User: Here is the target, a heme haloperoxidase family domain-containing protein from an unclassified Monosporascus: MANHGFLPRSGRNISTDDVVAGLRKGLNVAPDISIMASKNAIALNPEQPATTFDLDFLNRHNAIEHDNSLSRADAYFGDNHSFNQTVFDEFLSVADGQVISLDDAVAALASRIDTSRRTNPEFVFDLDGSTSTTASYLAIMGDSEKGEAVREWVKYLFENERLPTELGWAPRWPPYDMNALLSLSKRVEAKLPSYLKDGHVPSFDMHASQAQIILG

And the starting 65-residue minibinder: SDEKLTMEELSAIFRALAEERGVDVDDEEVRLILTYFFEEYDGDAEALEEYAAAYLSFMGDDDDD

The predicted pose of the binder on its target:
């Protein structure tokens, strides 16, 4: 978002008003999600009480970068907040068409959870954060009603950390709001195999992950 | 039912729901959210309760439960 000028280019002293205005213009994200993302990001400010945050705070707090990320390595393996091509390639390998369907997105999530459970002895599973992250990229890079994303747009977004406007992407209509987020998140959760949902721990990481994807 | 509420009525309902859940909301937050709600949901009182529940669930769920 800051790379496109929708947020302060300094990446510092970002207020809730900055987030609401910037995400509405850049992504057509409604104020409810933007306020939630801003509050979670402001909570990471080392000097509390605070009314602003710096984008750098999102990178330094492991609570934002949850394990089983679609594009980042688990914290156990080191750098968990930089883009990881190998992790992302595994994600994309599950969806081989022009569209990432809801079933493809769930399969990708399930595969990532399985991998983290097998390879990371310190794995902490955040069900709500994982389903919300999946819902958000489907809704922003696709069609939230169908629960489908354009594979090329998702690939461009994650690999370049830039909005795929040159590929024909535009901010969605209607606005992406909390109802849309929850509705699609519940559809993702409902399709996730039951055995993968065991042992989940509600955490700050759920809200912080949404902030990183939206803000970052 | 024809239950189109004014902004004042929507604000009172929203704040009451937040209070019930132990979620602190400030004046500007309420204004931003309800301005959006009124424009998108046309002041429908039934939709407000469902919408507010969704929003407040995210804000308070991790801290209250």
């Amino acid at each position: 978002m800051a790379n496109h000028g929708f947020l302060p280019r300094s990446g510092r002293n970002i207020s809730t008003d900055d987030v609401v205005a910037g995400l509405r213009k850049g992504l057509n994200v409604a104020p409810d999600i933007s306020i939630m993302a801003s509050k979670n990001a402001i909570a990471l400010n080392p000097e509390q009480p605070a009314t602003t945050f710096d984008l750098d705070f999102l990178n330094r707090h492991n609570a934002i970068e949850h394990d089983n990320s679609l594009s980042r390595a688990d914290a156990y393996f080191g750098d968990n907040h930089s883009f990881n091509q190998t992790v992302f390639d595994e994600f994309l390998s599950v969806a081989d068409g022009q569209v990432i369907s809801l079933d493809d997105a769930v399969a990708a999530l399930a595969s990532r959870i399985d991998t983290s459970r097998r390879t990371n002895p310190e794995f902490v599973f955040d069900l709500d954060g994982s389903t919300s992250t999946t819902a958000s990229y489907l809704a922003i890079m696709g069609d939230s009603e169908k629960g489908e994303a354009v594979r090329e747009w998702v690939k461009y977004l994650f690999e370049n950390e830039r909005l795929p406007t040159e590929l024909g992407w535009a901010p969605r209509w209607p606005p992406y709001d909390m109802n849309a987020l929850l509705s699609l998140s519940k559809r993702v959760e409902a399709k996730l195999p039951s055995y993968l949902k065991d042992g989940h721990v509600p955490s700050f990481d759920m809200h912080a992950s949404q902030a990183q994807i939206i803000l970052g | 039912s024809d239950e189109k509420l004014t902004m004042e009525e929507l604000s009172a309902i929203f704040r009451a729901l937040a209070e019930e859940r132990g979620v602190d909301v400030d004046d500007e937050e309420v204004r931003l959210i309800l301005t959006y709600f009124f424009e998108e949901y046309d002041g429908d009182a039934e939709a407000l309760e469902e919408y507010a529940a969704a929003y407040l669930s995210f804000m308070g769920d991790d801290d209250d439960d």

Where do they meet?

Reply: Binder helices 2 and 3 cover a largely helical target site, with nonpolar residues such as I35, M36, P175 and M178 among charged D17, D32, K39 and D177. Every structure and binding effect here is predicted, not measured. Each step mutates the best design so far and is compared with it.

User: What does E28S/L32F/A54E/Y55K do? Binder E28 sits near target D17, while L32, A54 and Y55 touch target I35, M178/L182 and D32, respectively.

Reply: It comes out behind in the prediction, with no reliable placement. Adding charges to helix 3's contact face may hurt, but no mutation is isolated.

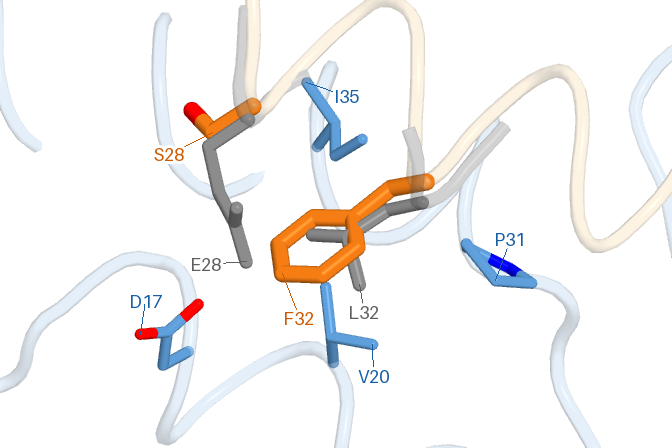
L32F/E28S overlaid on the earlier pose near target D17 and I35, with old side chains gray, new ones orange and target residues blue. In every panel, a dashed line is a polar contact in that particular model; the text goes by what most predictions agree on, which may be fewer bonds.

User: And F58Y/D62L? In helix 3, F58 nestles among target M36, M178, L181, L182, M206 and H207; loop residue D62 grazes target F204.

Reply: The prediction puts it about level, so the start stays. Y58 keeps target M36 and M178, and L62 brushes target N40. Another aromatic ring seems tolerable here.

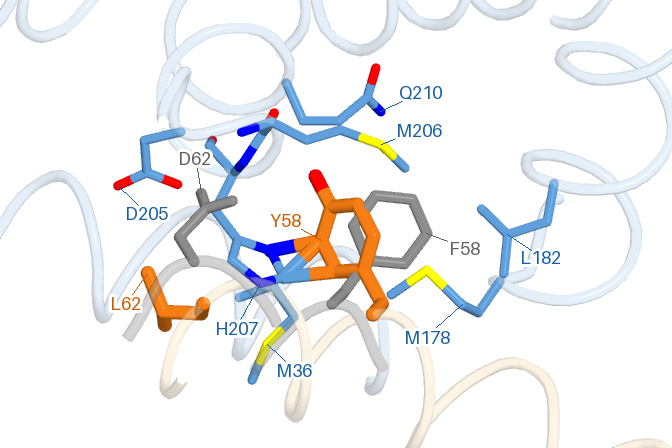
F58Y/D62L near target M36 and M178.

User: What about E29D/L32S/A54M/F58Y? Helix 2's E29 forms a salt bridge with target K39 and, like L32, touches target I35; A54 and F58 meet target M178.

Reply: This comes out behind, without a dependable predicted pose. Shortening both helix 2 side chains may weaken their hold around target I35.

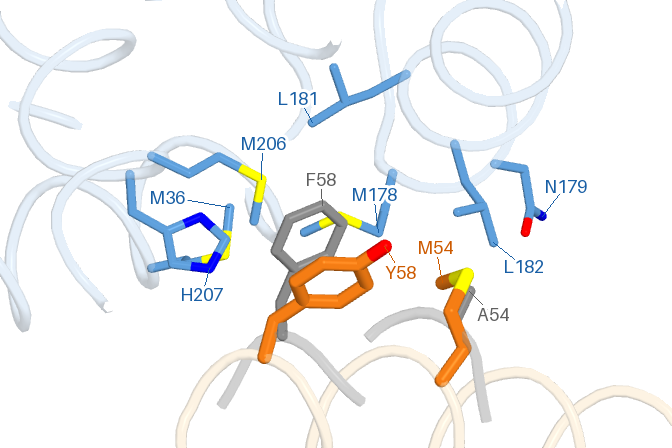
F58Y/A54M near target M178 and L182.

User: How about E40Y/A54I? Helix 2's E40 touches target P175, and A54 meets target M178 and L182.

Reply: The pair comes out ahead in the prediction and is kept. Y40 spreads across target W173, P174 and P175, I54 touches target M178, and binder L32 gains target V20. Aromatic rings suit prolines, though either mutation could be responsible.

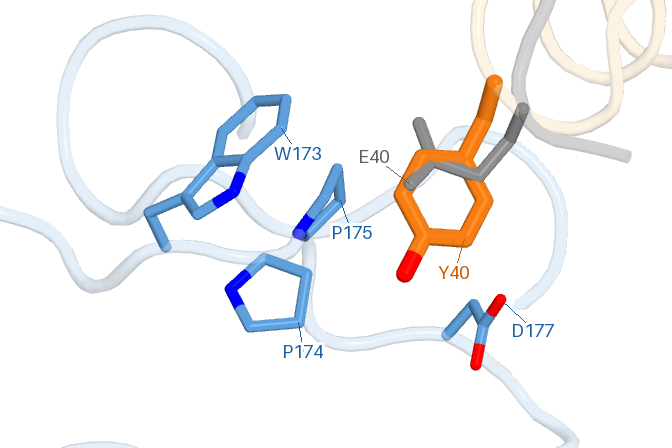
E40Y beside target W173, P174 and P175.

User: And S11A/F58G? Helix 1's S11 makes no lasting contact; F58 occupies the target's methionine-rich patch.

Reply: In the prediction, it comes out behind. G58 only skims target M36 and H207, and binder Y55 loses target M178. Glycine probably leaves the patch unfilled and loosens the helix.

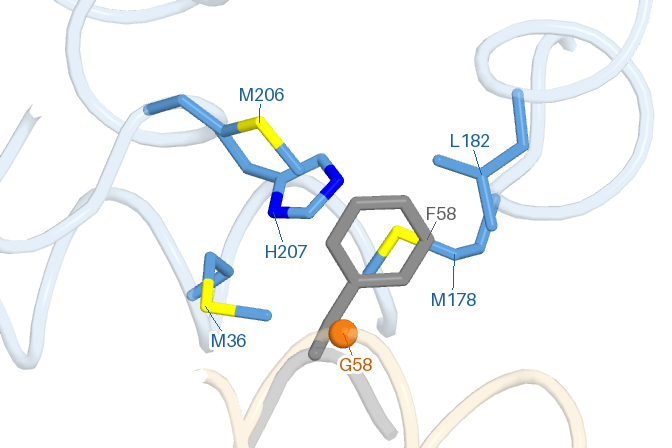
F58G near target M36 and H207.

User: What follows from E29Q/D63E? E29 pairs with target K39, while loop residue D63 has no regular partner.

Reply: It comes out behind in the prediction. Q29 still touches target I35, but neutral glutamine cannot form the salt bridge, a likely cost.

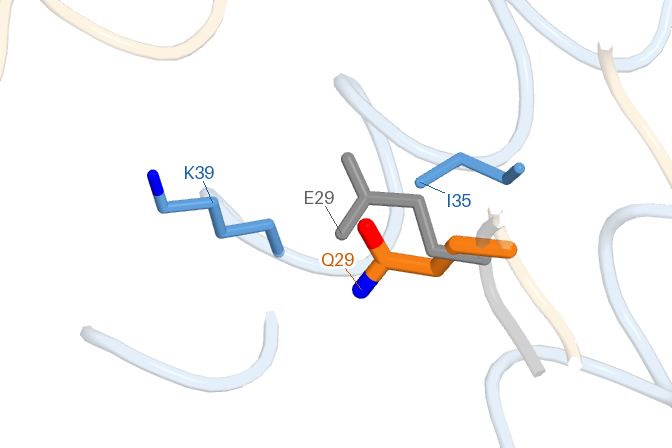
E29Q beside target I35 and K39.

User: And E29A/F58L, at the binder's contacts with target K39 and the methionine-rich patch?

Reply: This pair comes out behind in the prediction. A29 keeps only target I35, and L58 keeps target M36 and M178 but loses L182 and M206. Lost charge and reduced bulk could both matter.

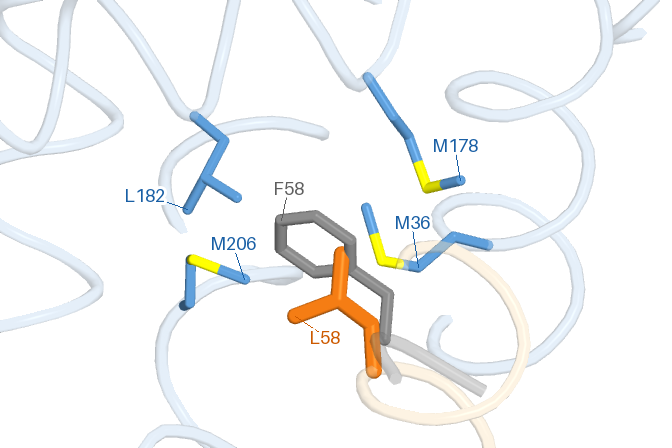
F58L near target M36, M178 and L182.

User: What about E28R/D61G? Helix 2's E28 lies near the like-charged target D17; loop residue D61 has no stable contact.

Reply: The prediction has it coming out ahead, so both mutations stay. R28 forms a salt bridge with target D17, while G61 remains unengaged. Turning repulsion into attraction is the likelier explanation.

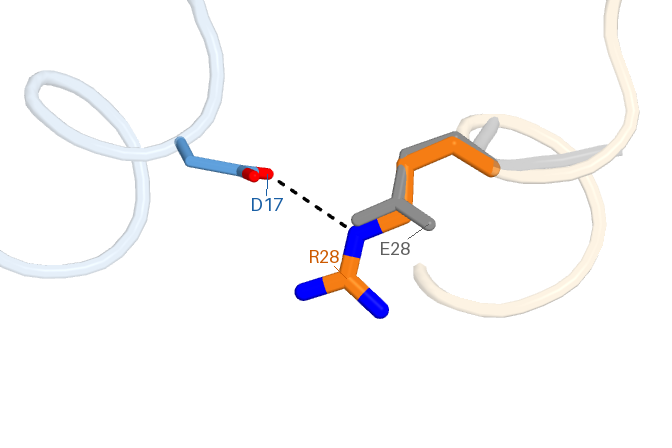
E28R beside target D17.

User: And D44N, at a binder loop position without a steady partner?

Reply: It comes out ahead in the prediction and carries forward. N44 has no steady partner either, so contacts don't explain the gain.

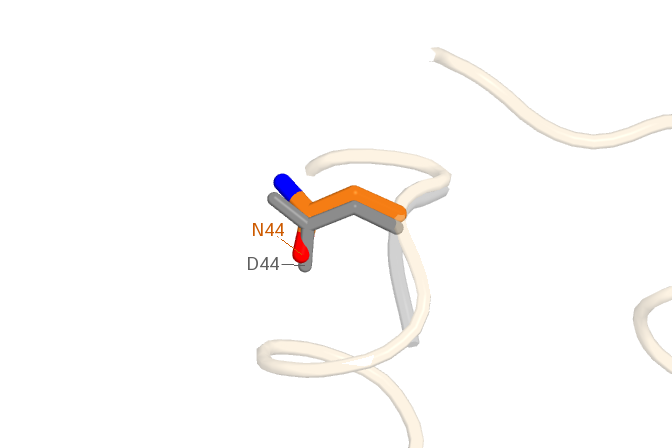
D44N, with no target residue close enough to draw.

User: How does Y55W/F58Y fare? Y55 rests against target D32 and M178, beside F58 in helix 3.

Reply: It comes out far behind in the prediction. Yet W55 adds target I35, M36 and K39 and hydrogen-bonds to target D32's backbone, while Y58 reaches target Q210. Two enlarged neighbors may crowd the site.

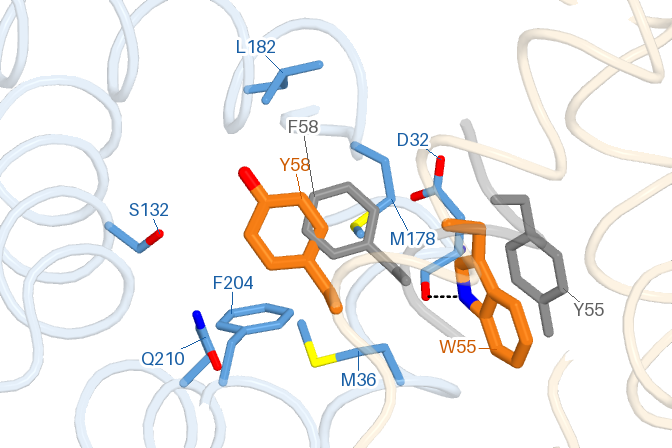
F58Y/Y55W near target D32, M36 and M178.

User: And E29K/L32F? E29 pairs with target K39; L32 lies against target V20 and I35.

Reply: Far behind is where this comes out, with no trustworthy predicted pose. Lysine would likely repel target K39, and phenylalanine may be too bulky.

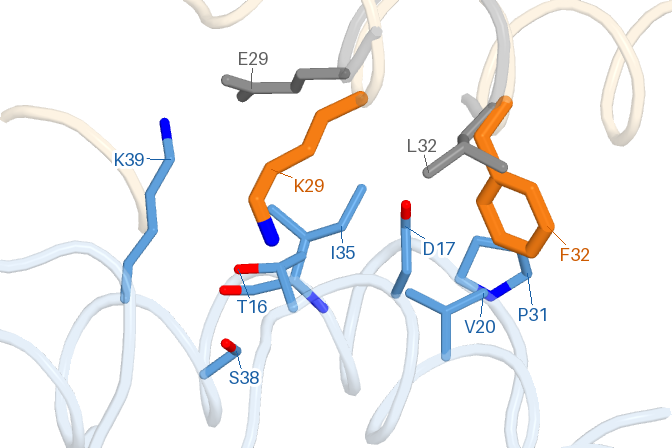
L32F/E29K overlaid on the earlier pose near target V20, I35 and K39.

User: What about L10A/R31E/I33V/A53S? Only I33, in helix 2, consistently touches the target, at D32 and I35.

Reply: The set comes out ahead in the prediction and becomes the best design so far. V33 just brushes target I35, while binder Y40 picks up target P174 and loses a hydrogen bond to target R24. These shifts offer no clear explanation.

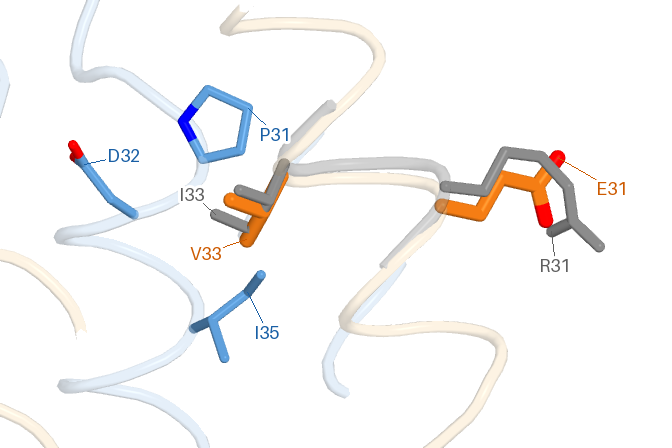
I33V/R31E near target D32 and I35.

User: And M59S? Helix 3's M59 lies against target M36 and K39.

Reply: It comes out behind in the prediction. S59 retains only target M36, and binder F58 loses target L181. Serine is probably too short and polar to replace methionine.

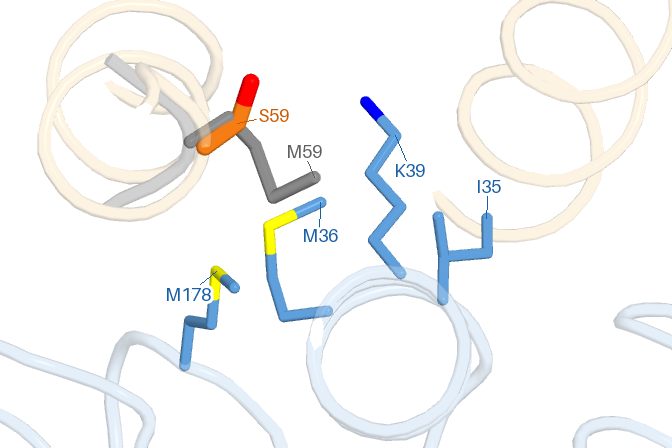
M59S near target M36 and K39.

User: What does E29K/V33M do? E29 pairs with target K39, and V33 grazes target I35.

Reply: The prediction finds no convincing pose, and it comes out far behind. Both K29 variants fare this way, suggesting charge repulsion, though neither isolates it.

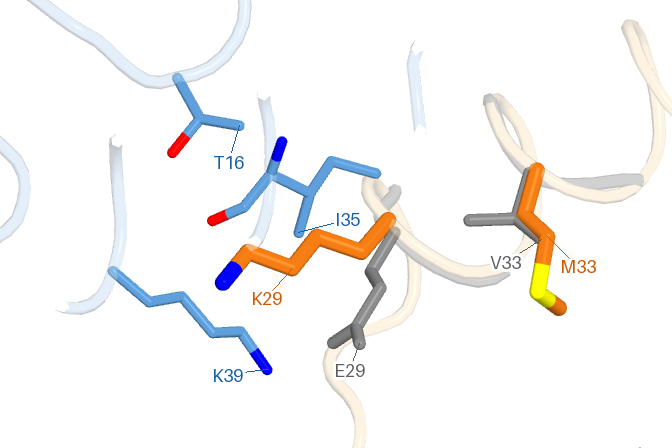
E29K/V33M overlaid on the earlier pose near target I35 and K39.

User: And D24E/Y41V/Y55I/F58Y? In binder loops, D24 skims target K39 and Y41 hydrogen-bonds to target D177 and N179; Y55 and F58 share target M178.

Reply: This comes out far behind in the prediction. E24 gains a backbone hydrogen bond with target K39, and I55 and Y58 keep most contacts, but V41 disengages. Losing Y41's hydrogen bonds is one plausible cause.

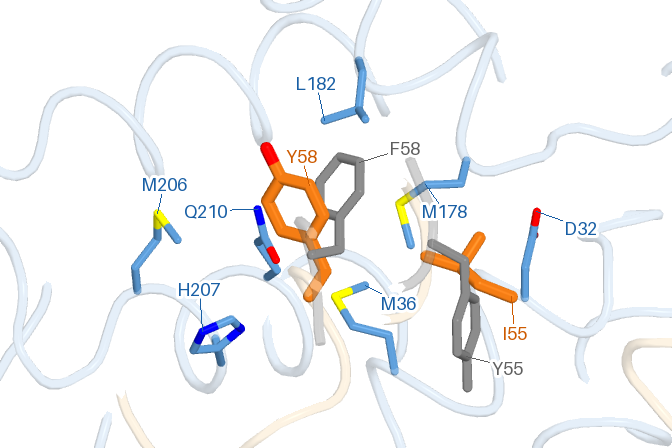
F58Y/Y55I near target D32, M36 and M178.

User: How about Y36Q? Helix 2's Y36 touches target A30, P31 and P175 and hydrogen-bonds to target D177.

Reply: In the prediction, it comes out far behind. Q36 turns to hydrogen-bond with target D32, and binder Y40 loses target P174 and P175. The ring probably anchors this region in a way glutamine cannot.

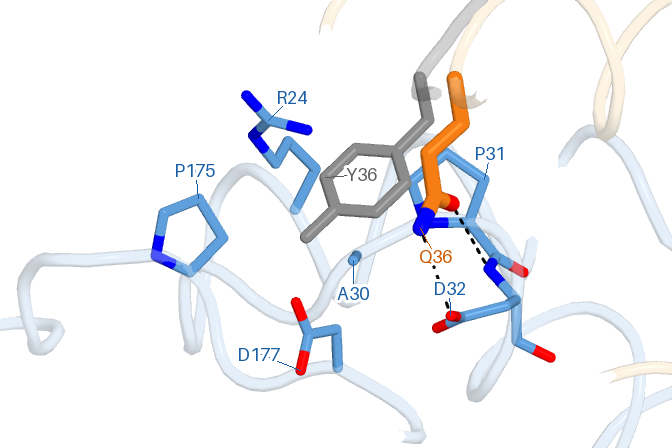
Y36Q near target P31, D32, P175 and D177.

User: And E29Q alone, at the contact with target I35 and K39?

Reply: It comes out behind in the prediction. Q29 keeps target I35 but loses the salt bridge. With size nearly unchanged, this points to the negative charge.

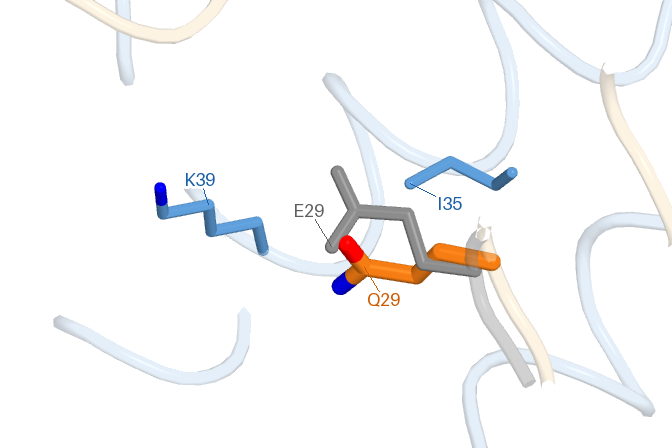
E29Q near target I35 and K39.

User: What about E29L/Y51E? E29 pairs with target K39, and helix 3's Y51 hydrogen-bonds to target D32.

Reply: It comes out far behind, lacking a credible predicted pose. Leucine cannot form the salt bridge, and glutamate would probably repel target D32.

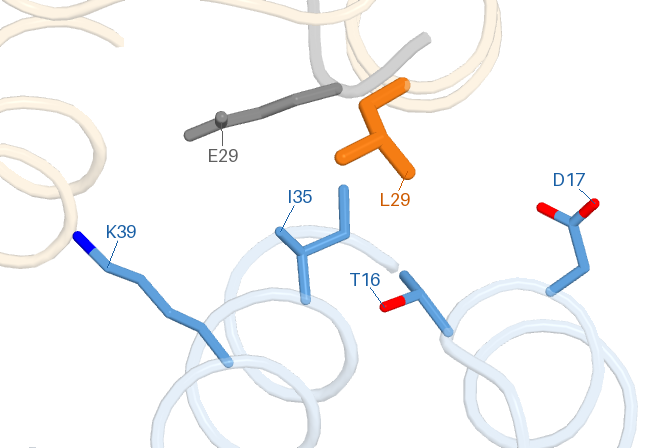
E29L near target I35 and K39.

User: Which design is best overall?

Reply: The one carrying L10A/E28R/R31E/I33V/E40Y/D44N/A53S/A54I/D61G, which comes out far ahead of the start, with a confidently predicted interface: SDEKLTMEEASAIFRALAEERGVDVDDREVELVLTYFFEYYDGNAEALEEYASIYLSFMGGDDDD

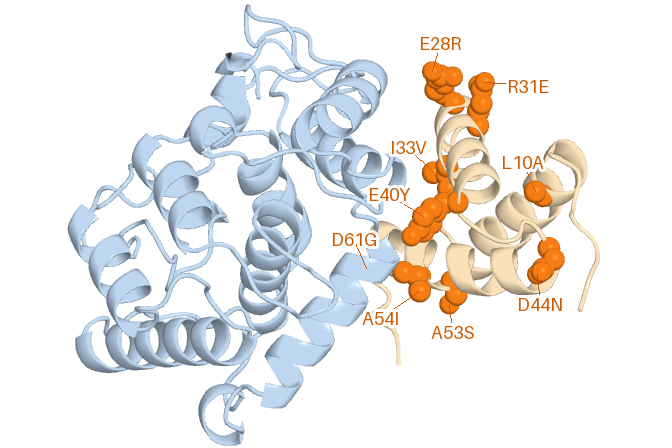
The final complex, with the target pale blue, the binder pale orange and side chains differing from the start as orange spheres.

User: What does this target want from a binder?

Reply: The predictions favor complementary charges on helix 2: R28 facing target D17 and E29 facing target K39. Binder E39 also pairs with target R24, though it is untested.

They favor tyrosines where rings and hydrogen bonds are useful: Y36 against target P31, P175 and D177, Y40 over target P174 and P175, Y41 by target D177 and N179, and Y51 and Y55 at target D32. Nonpolar side chains complete the interface, with L32 against target V20 and I35, and I54, F58 and M59 covering the patch around target M36, M178 and L182.

The clearest things to avoid, from single mutations, are replacing Y36 with glutamine, neutralizing E29 and trimming M59 to serine. Combined mutations also argue against shrinking F58, enlarging positions 55 and 58 together, and placing like charges opposite target K39 or D32.